# Nanobody mutations against a Marchantiales DUF7795 domain-containing protein

Target sequence: MGEIEEAFKLFMDWVVYLNGLHKLGGQILVEFAKKLGAYRRAKKEEAEYFARVAAAAHSQRLSLYLGPGSWLEDTSKALAAKLDSATTRLWIYLNEAHECLNHLAGISKDAIEEHSEHEATRELERFNLSTGDEVCAGADRTTRNGKFQGRLPFSEYSSMMALIYKMLEEDYNMQRKIVEALGLDTPADALTEYCTMWLEQPCIKWYVIDRALSWTQIPEESMS

Starting nanobody (numbered sequentially along the chain): QVQLQESGGGLVQAGGSLRLSCAASGSNLGLFMYGWYRQAPGKEREFVAGIRGHIRTKYADSVKGRFTISRDNDTVYLQMNSLKPEDTAVYYCAAGDLFPFDREEDYDYWGQGTQVTVSS

Computed backbone of the complex, before any changes:
């Protein structure tokens, strides 16, 4: 096994982890949307109840008696608390996803730096050996790709990591904008669009992810 | 509901090793976060190790380098090496979703515990 193949497998392990986080975030967002609908219905019933009470005799006084102690207000207050919890959980997801992107960038950067050091060392050794006249005697150059378990050049791994990182960063930025836009006043059609965008992940080219997984022997079902 | 069942506890001499297992069963087997906690007699329950997904881990300072948490689907393992008498406790498996590892109130499901005793 080579150092780049190990780094790439670690990179893809974190990609699988981020995908799991993303699915959990999607469940929380869908729950938020459902609970917001329930909250709005509860607030509408609350307003209709108080309008009927206010129209009766003693409307001001009766409204005060029925105000904060109403079971309708208890229901909407419980739903508001669940919406706040869902929002908090979505921000926890965003923080962890951002940390995961930092890990991915770090793995890629470390692999590139390590490779550059090995290439510099190899070029120095090659320069020292070739000071004589042995270049033509070494007409046989064994390709590294055909001899190593990785089977791919370093540049294939580093290019794939960069491509995947960029897609995941764009997907994260989309998710952050969605969460920033959530509130008690978010329109229902906007919520439907946010859930659709979250689940479809339009920034992700899945054939790229699948190809990368095949290089590591990580099962594709790990991403399902 | 989800049920957690610990196994692998027992008596071991100082310096020895044990491997704890936690099997999750029930209707929601896609739990994302698992943790191990322990409680010694007369002490408060304390965080030992946690895993989120298959790769994100955290350890209490007292066990770093000696304990390793790992996961295979719905089974979580705690490999405990270089055991000390102060590791003697009941070990509990816990599961939850997406919160900090070391806040026990954020775990929704708990096992019954398994006794680990380290003799000097």
């Amino acid at each position: 096994m080579g150092e780049i193949e190990e780094a790439f497998k670690l990179f893809m392990d974190w990609v699988v982890y981020l995908n799991g986080l993303h699915k959990l975030g999607g469940q929380i967002l869908v729950e938020f949307a459902k609970k917001l609908g329930a909250y709005r219905r509860a607030k509408k019933e609350e307003a209709e109840y108080f309008a009927r009470v206010a129209a009766a005799a003693h409307s001001q006084r009766l409204s005060l008696y029925l105000g904060p102690g109403s079971w309708l207000e208890d229901t909407s207050k419980a739903l508001a608390a669940k919406l706040d919890s869902a929002t908090t959980r979505l921000w926890i997801y965003l923080n962890e996803a951002h940390e995961c992107l930092n890990h991915l960038a770090g793995i890629s950067k470390d692999a590139i730096e390590e490779h550059s050091e090995h290439e510099a060392t190899r070029e120095l050794e090659r320069f020292n050996l070739s000071t004589g006249d042995e270049v033509c005697a070494g007409a046989d150059r064994t390709t590294r790709n055909g001899k190593f378990q990785g089977r791919l050049p370093f540049s294939e791994y580093s290019s794939m990591m960069a491509l995947i990182y960029k897609m995941l960063e764009e997907d994260y930025n989309m998710q952050r904008k969605i969460v920033e836009a959530l509130g008690l006043d978010t329109p229902a059609d906007a919520l439907t669009e946010y859930c659709t965008m979250w689940l479809e992940q339009p920034c992700i080219k899945w054939y790229v992810i699948d190809r990368a997984l095949s290089w590591t022997q990580i099962p594709e079902e790990s991403m399902s | 509901q989800v049920q957690l069942q610990e196994s692998g506890g027992g008596l071991v001499q100082a310096g020895g090793s044990l491997r704890l297992s936690c099997a999750a069963s029930g209707s929601n087997l896609g739990l994302f976060m698992y943790g191990w906690y322990r409680q010694a007699p007369g002490k408060e329950r304390e965080f030992v190790a946690g895993i989120r997904g298959h790769i994100r881990t955290k350890y209490a300072d007292s066990v770093k380098g000696r304990f390793t948490i790992s996961r295979d689907n719905d089974t979580v393992y705690l490999q405990m090496n270089s055991l000390k008498p102060e590791d003697t406790a009941v070990y509990y498996c816990a599961a939850g979703d997406l919160f900090p590892f070391d806040r026990e109130e954020d775990y929704d499901y708990w096992g019954q515990g398994t006794q680990v005793t380290v003799s000097s």

Every structure and binding outcome here was computed, and nothing was measured in the lab.

## Design 1: Gly53→Met + His54→Asn + Ile55→Val

After these three CDR2 mutations, the nanobody was predicted to hold the target more loosely than the starting sequence did. Neither version had a reliable bound position, so contacts could not explain the drop. The starting sequence remained the best design so far.

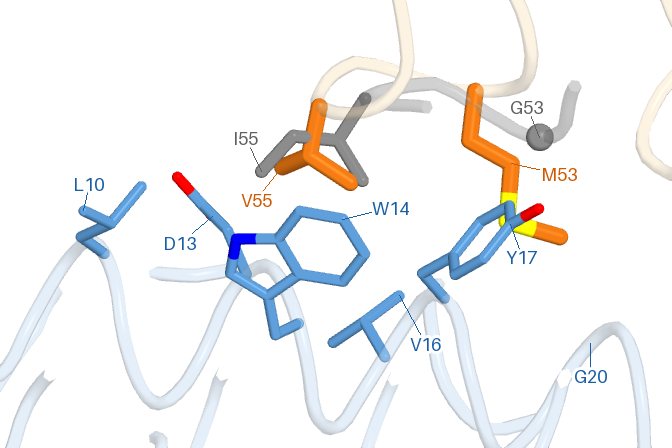
Ile55→Val and Gly53→Met near target Asp13, Trp14 and Tyr17, with old side chains in gray, new ones in orange and target residues in blue. Here and below, any dashes link polar atoms that lie close in one sampled model; the description keeps to bonds found in a majority of the models.

## Design 2: His54→Ile + Asp97→Trp

Predicted binding went down with this pair. Both mutations replaced polar side chains with hydrophobic ones, in CDR2 and CDR3 respectively. The placement on the target stayed uncertain, leaving no structural explanation, and the pair was dropped.

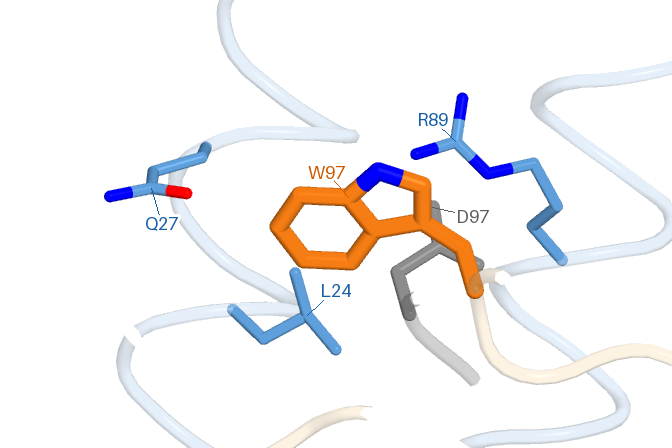
Asp97→Trp with target Leu24, Gln27 and Arg89.

## Design 3: Ile55→Phe + Asp97→Phe

Compared with the starting sequence, this variant was probably the weaker binder, according to the prediction. An aromatic ring in each of CDR2 and CDR3 still gave no dependable docking, and neither mutation was kept.

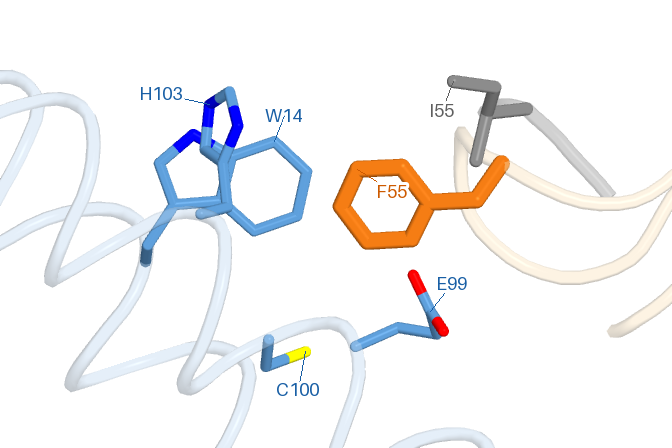
Ile55→Phe near target Trp14, Glu99 and His103, with the old binder superimposed on the new pose.

## Design 4: Leu29→Ser + Arg52→Lys + Leu98→Ile

The modelled grip on the target tightened, and this became the best design so far.

The nanobody now settled into a well-defined position on a helical surface. In CDR3, Ile98 nestled against target Leu21, Leu24, Ile92, Tyr93 and Glu96, a mostly hydrophobic patch suited to a branched aliphatic side chain. In CDR2, Lys52 lay along target Tyr17 and formed a salt bridge with Glu96. Lysine can do both because its charge sits at the end of a flexible hydrocarbon chain. Ser29, in CDR1, only grazed target Gln27.

The old residues had no trustworthy contacts to compare, and the three mutations arrived together, so none could take the credit alone.

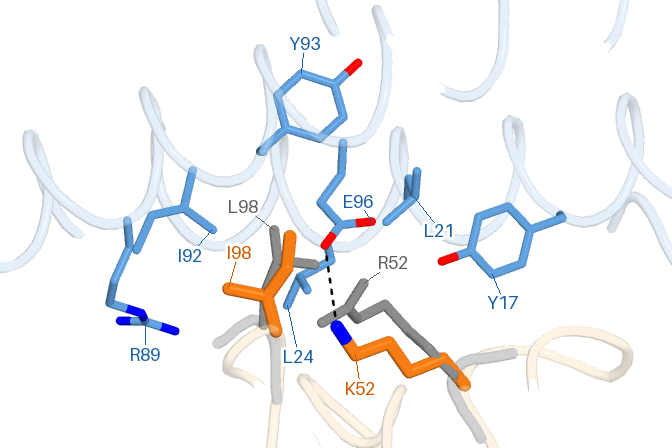
Leu98→Ile and Arg52→Lys among target Tyr17, Leu21, Leu24, Ile92, Tyr93 and Glu96.

## Design 5: Arg56→Asn

This CDR2 mutation came out as a predicted gain and was carried forward.

Arg56 had rested on target Trp14 and Tyr17 while making salt bridges to target Glu96 and Glu99. Asn56 gave up both bridges, kept the aromatic contacts and added a hydrogen bond to Tyr17. A short, neutral amide may simply have fitted better beside those rings. Exposed salt bridges often contribute less than one expects, because water competes for the charges, and binder Lys52 was already available to pair with Glu96.

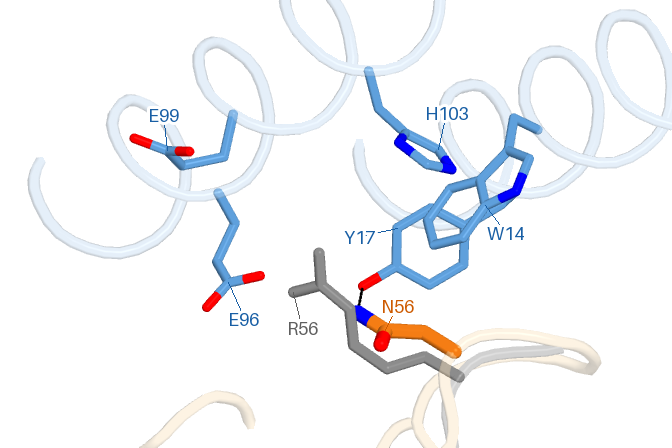
Arg56→Asn with target Trp14, Tyr17, Glu96 and Glu99.

## Design 6: Ile55→Lys

With lysine at this CDR2 position, binding was expected to weaken sharply against the best design so far.

Ile55 had sat against target Asp13, Trp14 and Tyr17, whereas the lysine variant could no longer be placed reliably. The nearby aspartate might seem to invite a positive charge, but the two aromatic rings probably mattered more and preferred a compact hydrophobic partner. Ile55 stayed.

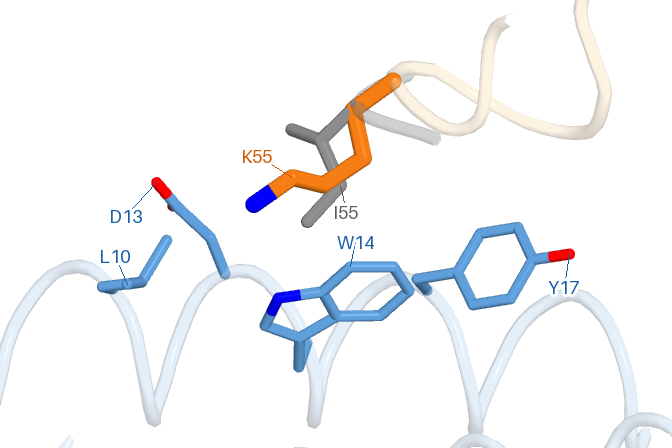
Ile55→Lys beside target Asp13, Trp14 and Tyr17.

## Design 7: Ile55→Leu + Phe99→Leu

After these mutations, the nanobody was predicted to hold on far more loosely, and both were discarded.

Previously, Ile55 had met target Asp13, Trp14 and Tyr17, and Phe99 in CDR3 had leaned on target Ile92. With the two leucines, the docking became uncertain. Both swaps preserved hydrophobic character, which suggests that shape mattered too: leucine branches one carbon farther out than isoleucine and lacks the flat face of phenylalanine. Either or both could have been responsible.

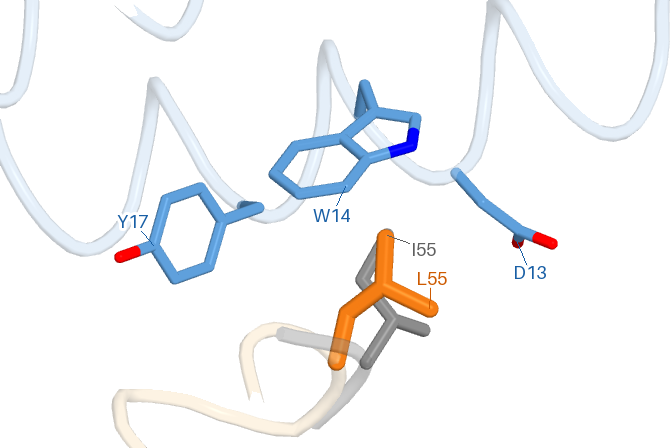
Ile55→Leu beside target Asp13, Trp14 and Tyr17.

## Design 8: Gly30→Met + Phe99→Gly

Predicted binding rose by a large margin, making this the best design so far.

Gly30 in CDR1 had made no lasting contact, while Met30 reached target Leu24 and Gln27. Its flexible, nonpolar side chain plausibly extended the hydrophobic coverage around Leu24. In CDR3, the contact between Phe99 and target Ile92 gave way to a glycine that just brushed Ile92 and Glu96. Removing the ring may have let the loop settle more comfortably, although the pair did not reveal how much each mutation contributed.

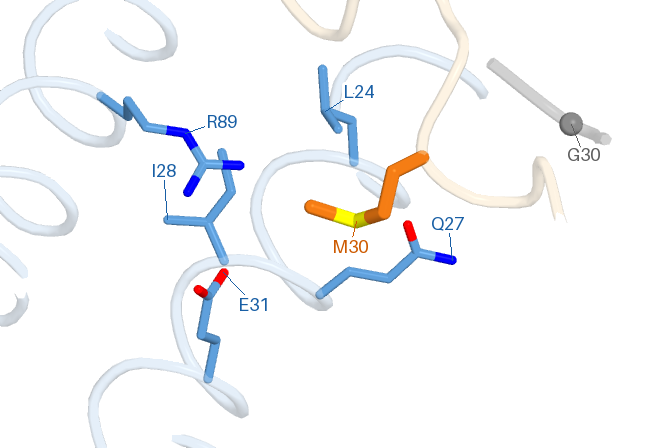
Gly30→Met near target Leu24, Gln27 and Ile28, with the old binder superimposed on the new pose.

## Design 9: Asp106→Ser

Versus the best design so far, this variant was predicted to bind about equally well. Neither residue at this CDR3 position engaged the target consistently, which probably explains why removing the charge mattered so little. Binder Ile98 picked up a contact with target Arg89, to no evident benefit, and the mutation was not kept.

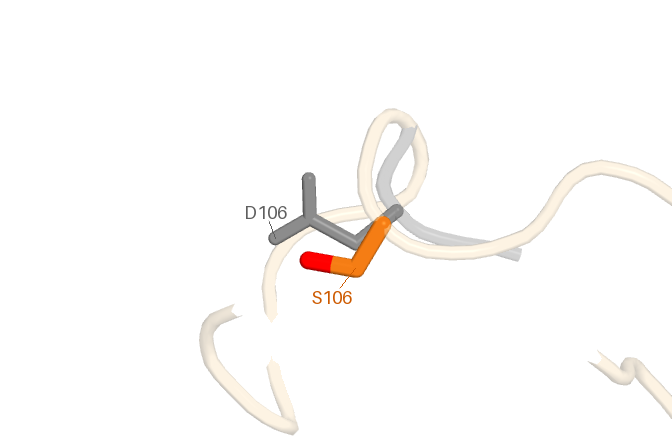
Asp106→Ser, with no target residue close enough to show.

## Design 10: Pro100→Asp + Asp106→Ser

The modelled grip neither tightened nor loosened appreciably. Both CDR3 positions lacked persistent target contacts before and after, and the contact between binder Ile98 and target Arg89 appeared again. Replacing proline frees the backbone, but this loop apparently tolerated that. The best design so far was unchanged.

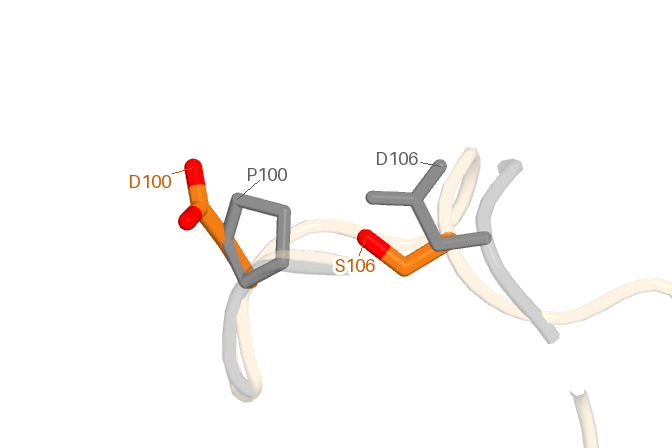
Pro100→Asp and Asp106→Ser, with no target residue near enough to draw.

## Design 11: Asp102→Glu

The computed verdict was neutral. This CDR3 mutation kept the negative charge and lengthened the side chain by one carbon, but neither acid found a regular partner on the target. Asp102 was retained.

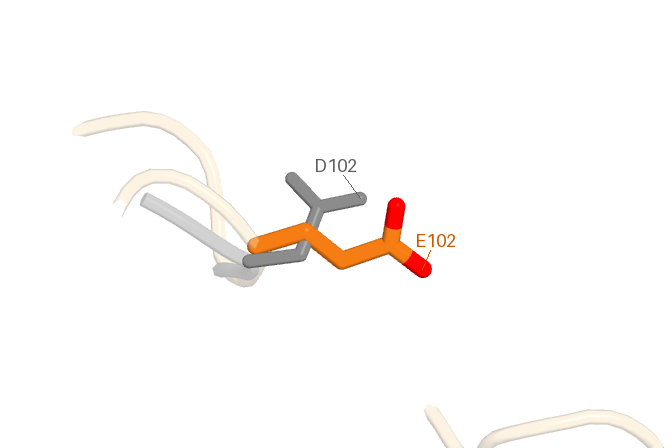
Asp102→Glu, with no target residue within drawing range.

## Design 12: Gly99→Met

Introducing methionine here was expected to weaken binding, so the glycine stayed.

Gly99 had only skimmed target Ile92 and Glu96, while Met99 pressed against Ile92, much as the original phenylalanine had. That fuller contact did not pay off. My inference is that this part of CDR3 benefited from glycine's small size or backbone freedom, which would also fit a contribution from Phe99→Gly in design 8.

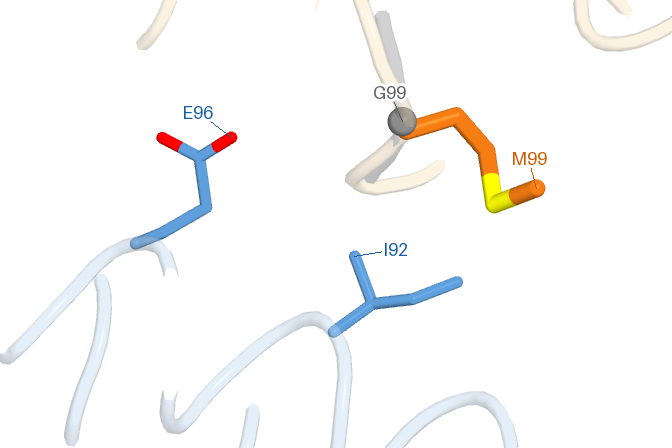
Gly99→Met next to target Ile92 and Glu96.

## Design 13: Ile98→Tyr

After this mutation, the nanobody's predicted hold was much looser than that of the best design so far, and it was rejected.

Locally, the tyrosine looked attractive. It kept the contacts Ile98 had with target Leu24, Ile92, Tyr93 and Glu96, reached Leu21, and hydrogen-bonded to Glu96 and the backbone of Tyr93. Binder His54 also gained contact with target Asp13, including a hydrogen bond.

However, binder Met30 came away from target Leu24 and Gln27, and binder Asp97 lost its salt bridge to target Arg89. The larger ring probably shifted the way the nanobody sat, costing more at neighboring positions than the new bonds returned.

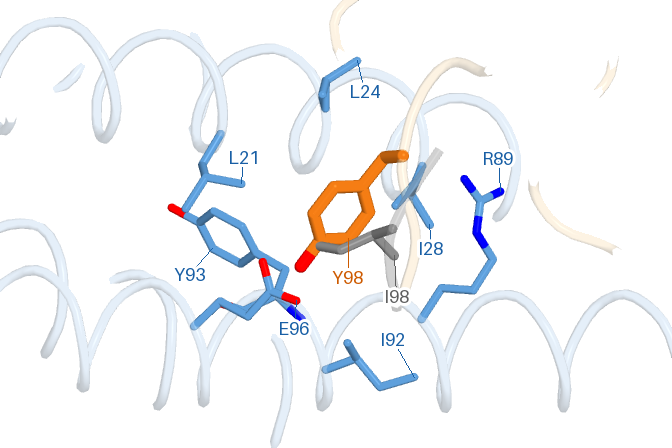
Ile98→Tyr among target Leu21, Leu24, Ile92, Tyr93 and Glu96.

## Design 14: Phe101→Arg + Asp106→Ser

Predicted binding fell steeply, and the pair was dropped.

Neither CDR3 residue had been in regular contact with the target, yet the variant lost its defined binding position. Since Asp106→Ser alone had been neutral, suspicion fell on Phe101→Arg or on the combination. The phenylalanine may have supported the loop's shape, but the target contacts offered no explanation.

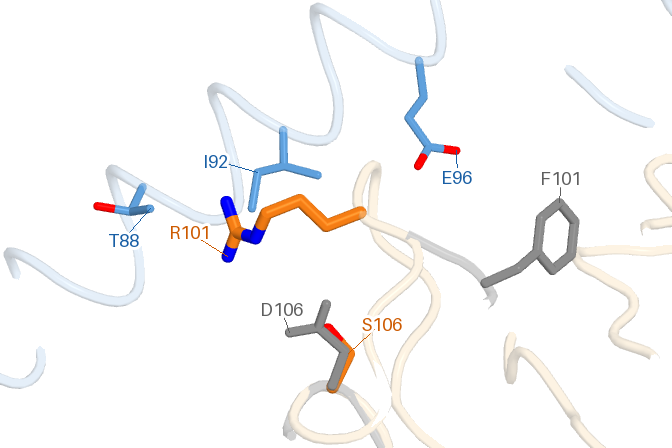
Phe101→Arg and Asp106→Ser with target Thr88, Ile92 and Glu96, the variant overlaid on the earlier design's pose.

## Design 15: Ser29→Asn + Phe32→Met + Asn56→Tyr

This variant was predicted to be a much weaker binder than the best design so far and was not kept.

Each position gave something up. In CDR1, Phe32 had spanned target Tyr17, Gly20, Leu21 and Leu24, but Met32 missed Leu24. Asn29 lost the faint contact Ser29 had with target Gln27. In CDR2, Tyr56 still met target Trp14 and Tyr17 but lacked the asparagine's hydrogen bond. The losses at 32 and 56 looked the likelier causes, though they were not separated.

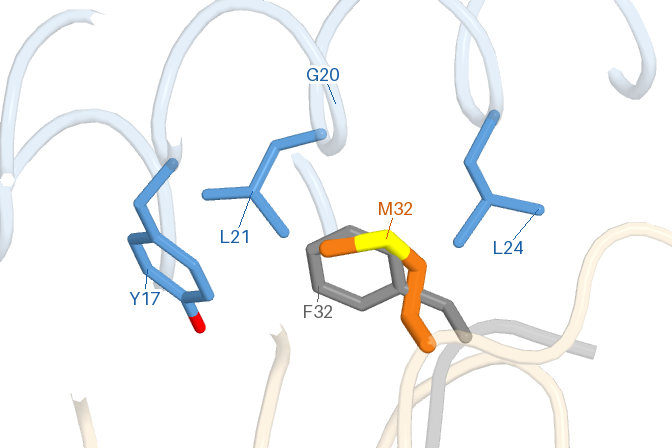
Phe32→Met against target Tyr17, Gly20, Leu21 and Leu24.

## Design 16: Ser29→Ala + Phe32→Tyr + Ile55→Phe

The modelled grip loosened greatly, and all three mutations were discarded.

Ser29 had been marginal, but Phe32 and Ile55 had covered the target helix from Asp13 to Leu24, and the variant had no convincing bound arrangement. A glycine such as target Gly20 leaves a shallow hollow where a ring can lie. Tyrosine may have brought an unsatisfied hydroxyl into that spot, or Phe55 may have crowded target Trp14 and Tyr17.

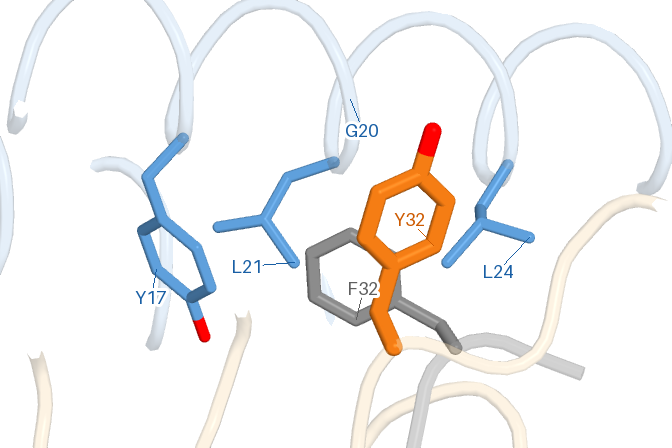
Phe32→Tyr against target Tyr17, Gly20, Leu21 and Leu24.

## Design 17: Phe32→Leu + Gly53→Tyr + Ile55→Ala

The prediction here was a large loss, so the best design so far stood.

The mutations shrank the two side chains lying along the target's Asp13 to Leu24 stretch and put a bulky ring at CDR2 position 53, where glycine had lightly touched target Tyr17. No reliable docking remained. Lost hydrophobic coverage and crowding were both plausible, and this combination could not distinguish them.

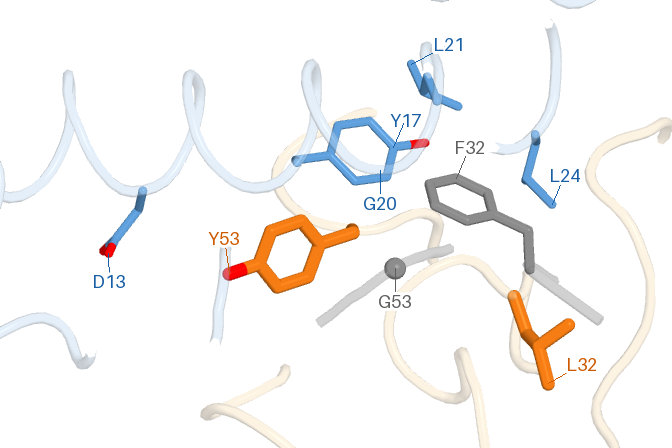
Phe32→Leu and Gly53→Tyr near target Asp13, Tyr17, Gly20, Leu21 and Leu24.

## The resulting nanobody

Design 8 was the best overall, with a confidently modelled interface and far better predicted binding than the start. It carried Leu29→Ser + Gly30→Met + Arg52→Lys + Arg56→Asn + Leu98→Ile + Phe99→Gly.

Final sequence: QVQLQESGGGLVQAGGSLRLSCAASGSNSMLFMYGWYRQAPGKEREFVAGIKGHINTKYADSVKGRFTISRDNDTVYLQMNSLKPEDTAVYYCAAGDIGPFDREEDYDYWGQGTQVTVSS

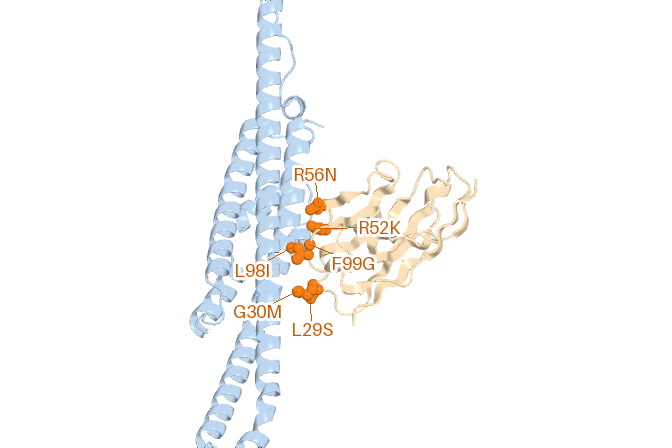
The final complex, with the target in pale blue, the nanobody in pale orange and side chains that differ from the start as orange spheres.

## What this target wants from a binder

The predictions favored closely fitting hydrophobic side chains on the target's helices. On the binder, that meant Phe32 across target Tyr17, Gly20, Leu21 and Leu24, Ile55 against Trp14 and Tyr17, Ile98 between Leu24, Ile92 and Tyr93, and Met30 reaching Leu24 and Gln27. The evidence was most direct for the isoleucines, since replacements at 55 and 98 were tested singly.

Polar contacts completed the modelled interface. Binder Lys52 paired with target Glu96, binder Asp97 paired with target Arg89, and binder His54 lay against target Val16 and Tyr17. At binder position 56, a small amide hydrogen-bonding to target Tyr17 was preferred over arginine.

The predictions argued against lysine at binder position 55, a large ring at 98 and added bulk at 99, where glycine did best. They also advised caution in replacing Phe32 or Phe101, although those were only changed in combinations. The mutations tried at 100, 102 and 106 made little difference by themselves or paired with each other. Above all, extra contacts at one residue were not favored when they came at the expense of its neighbors.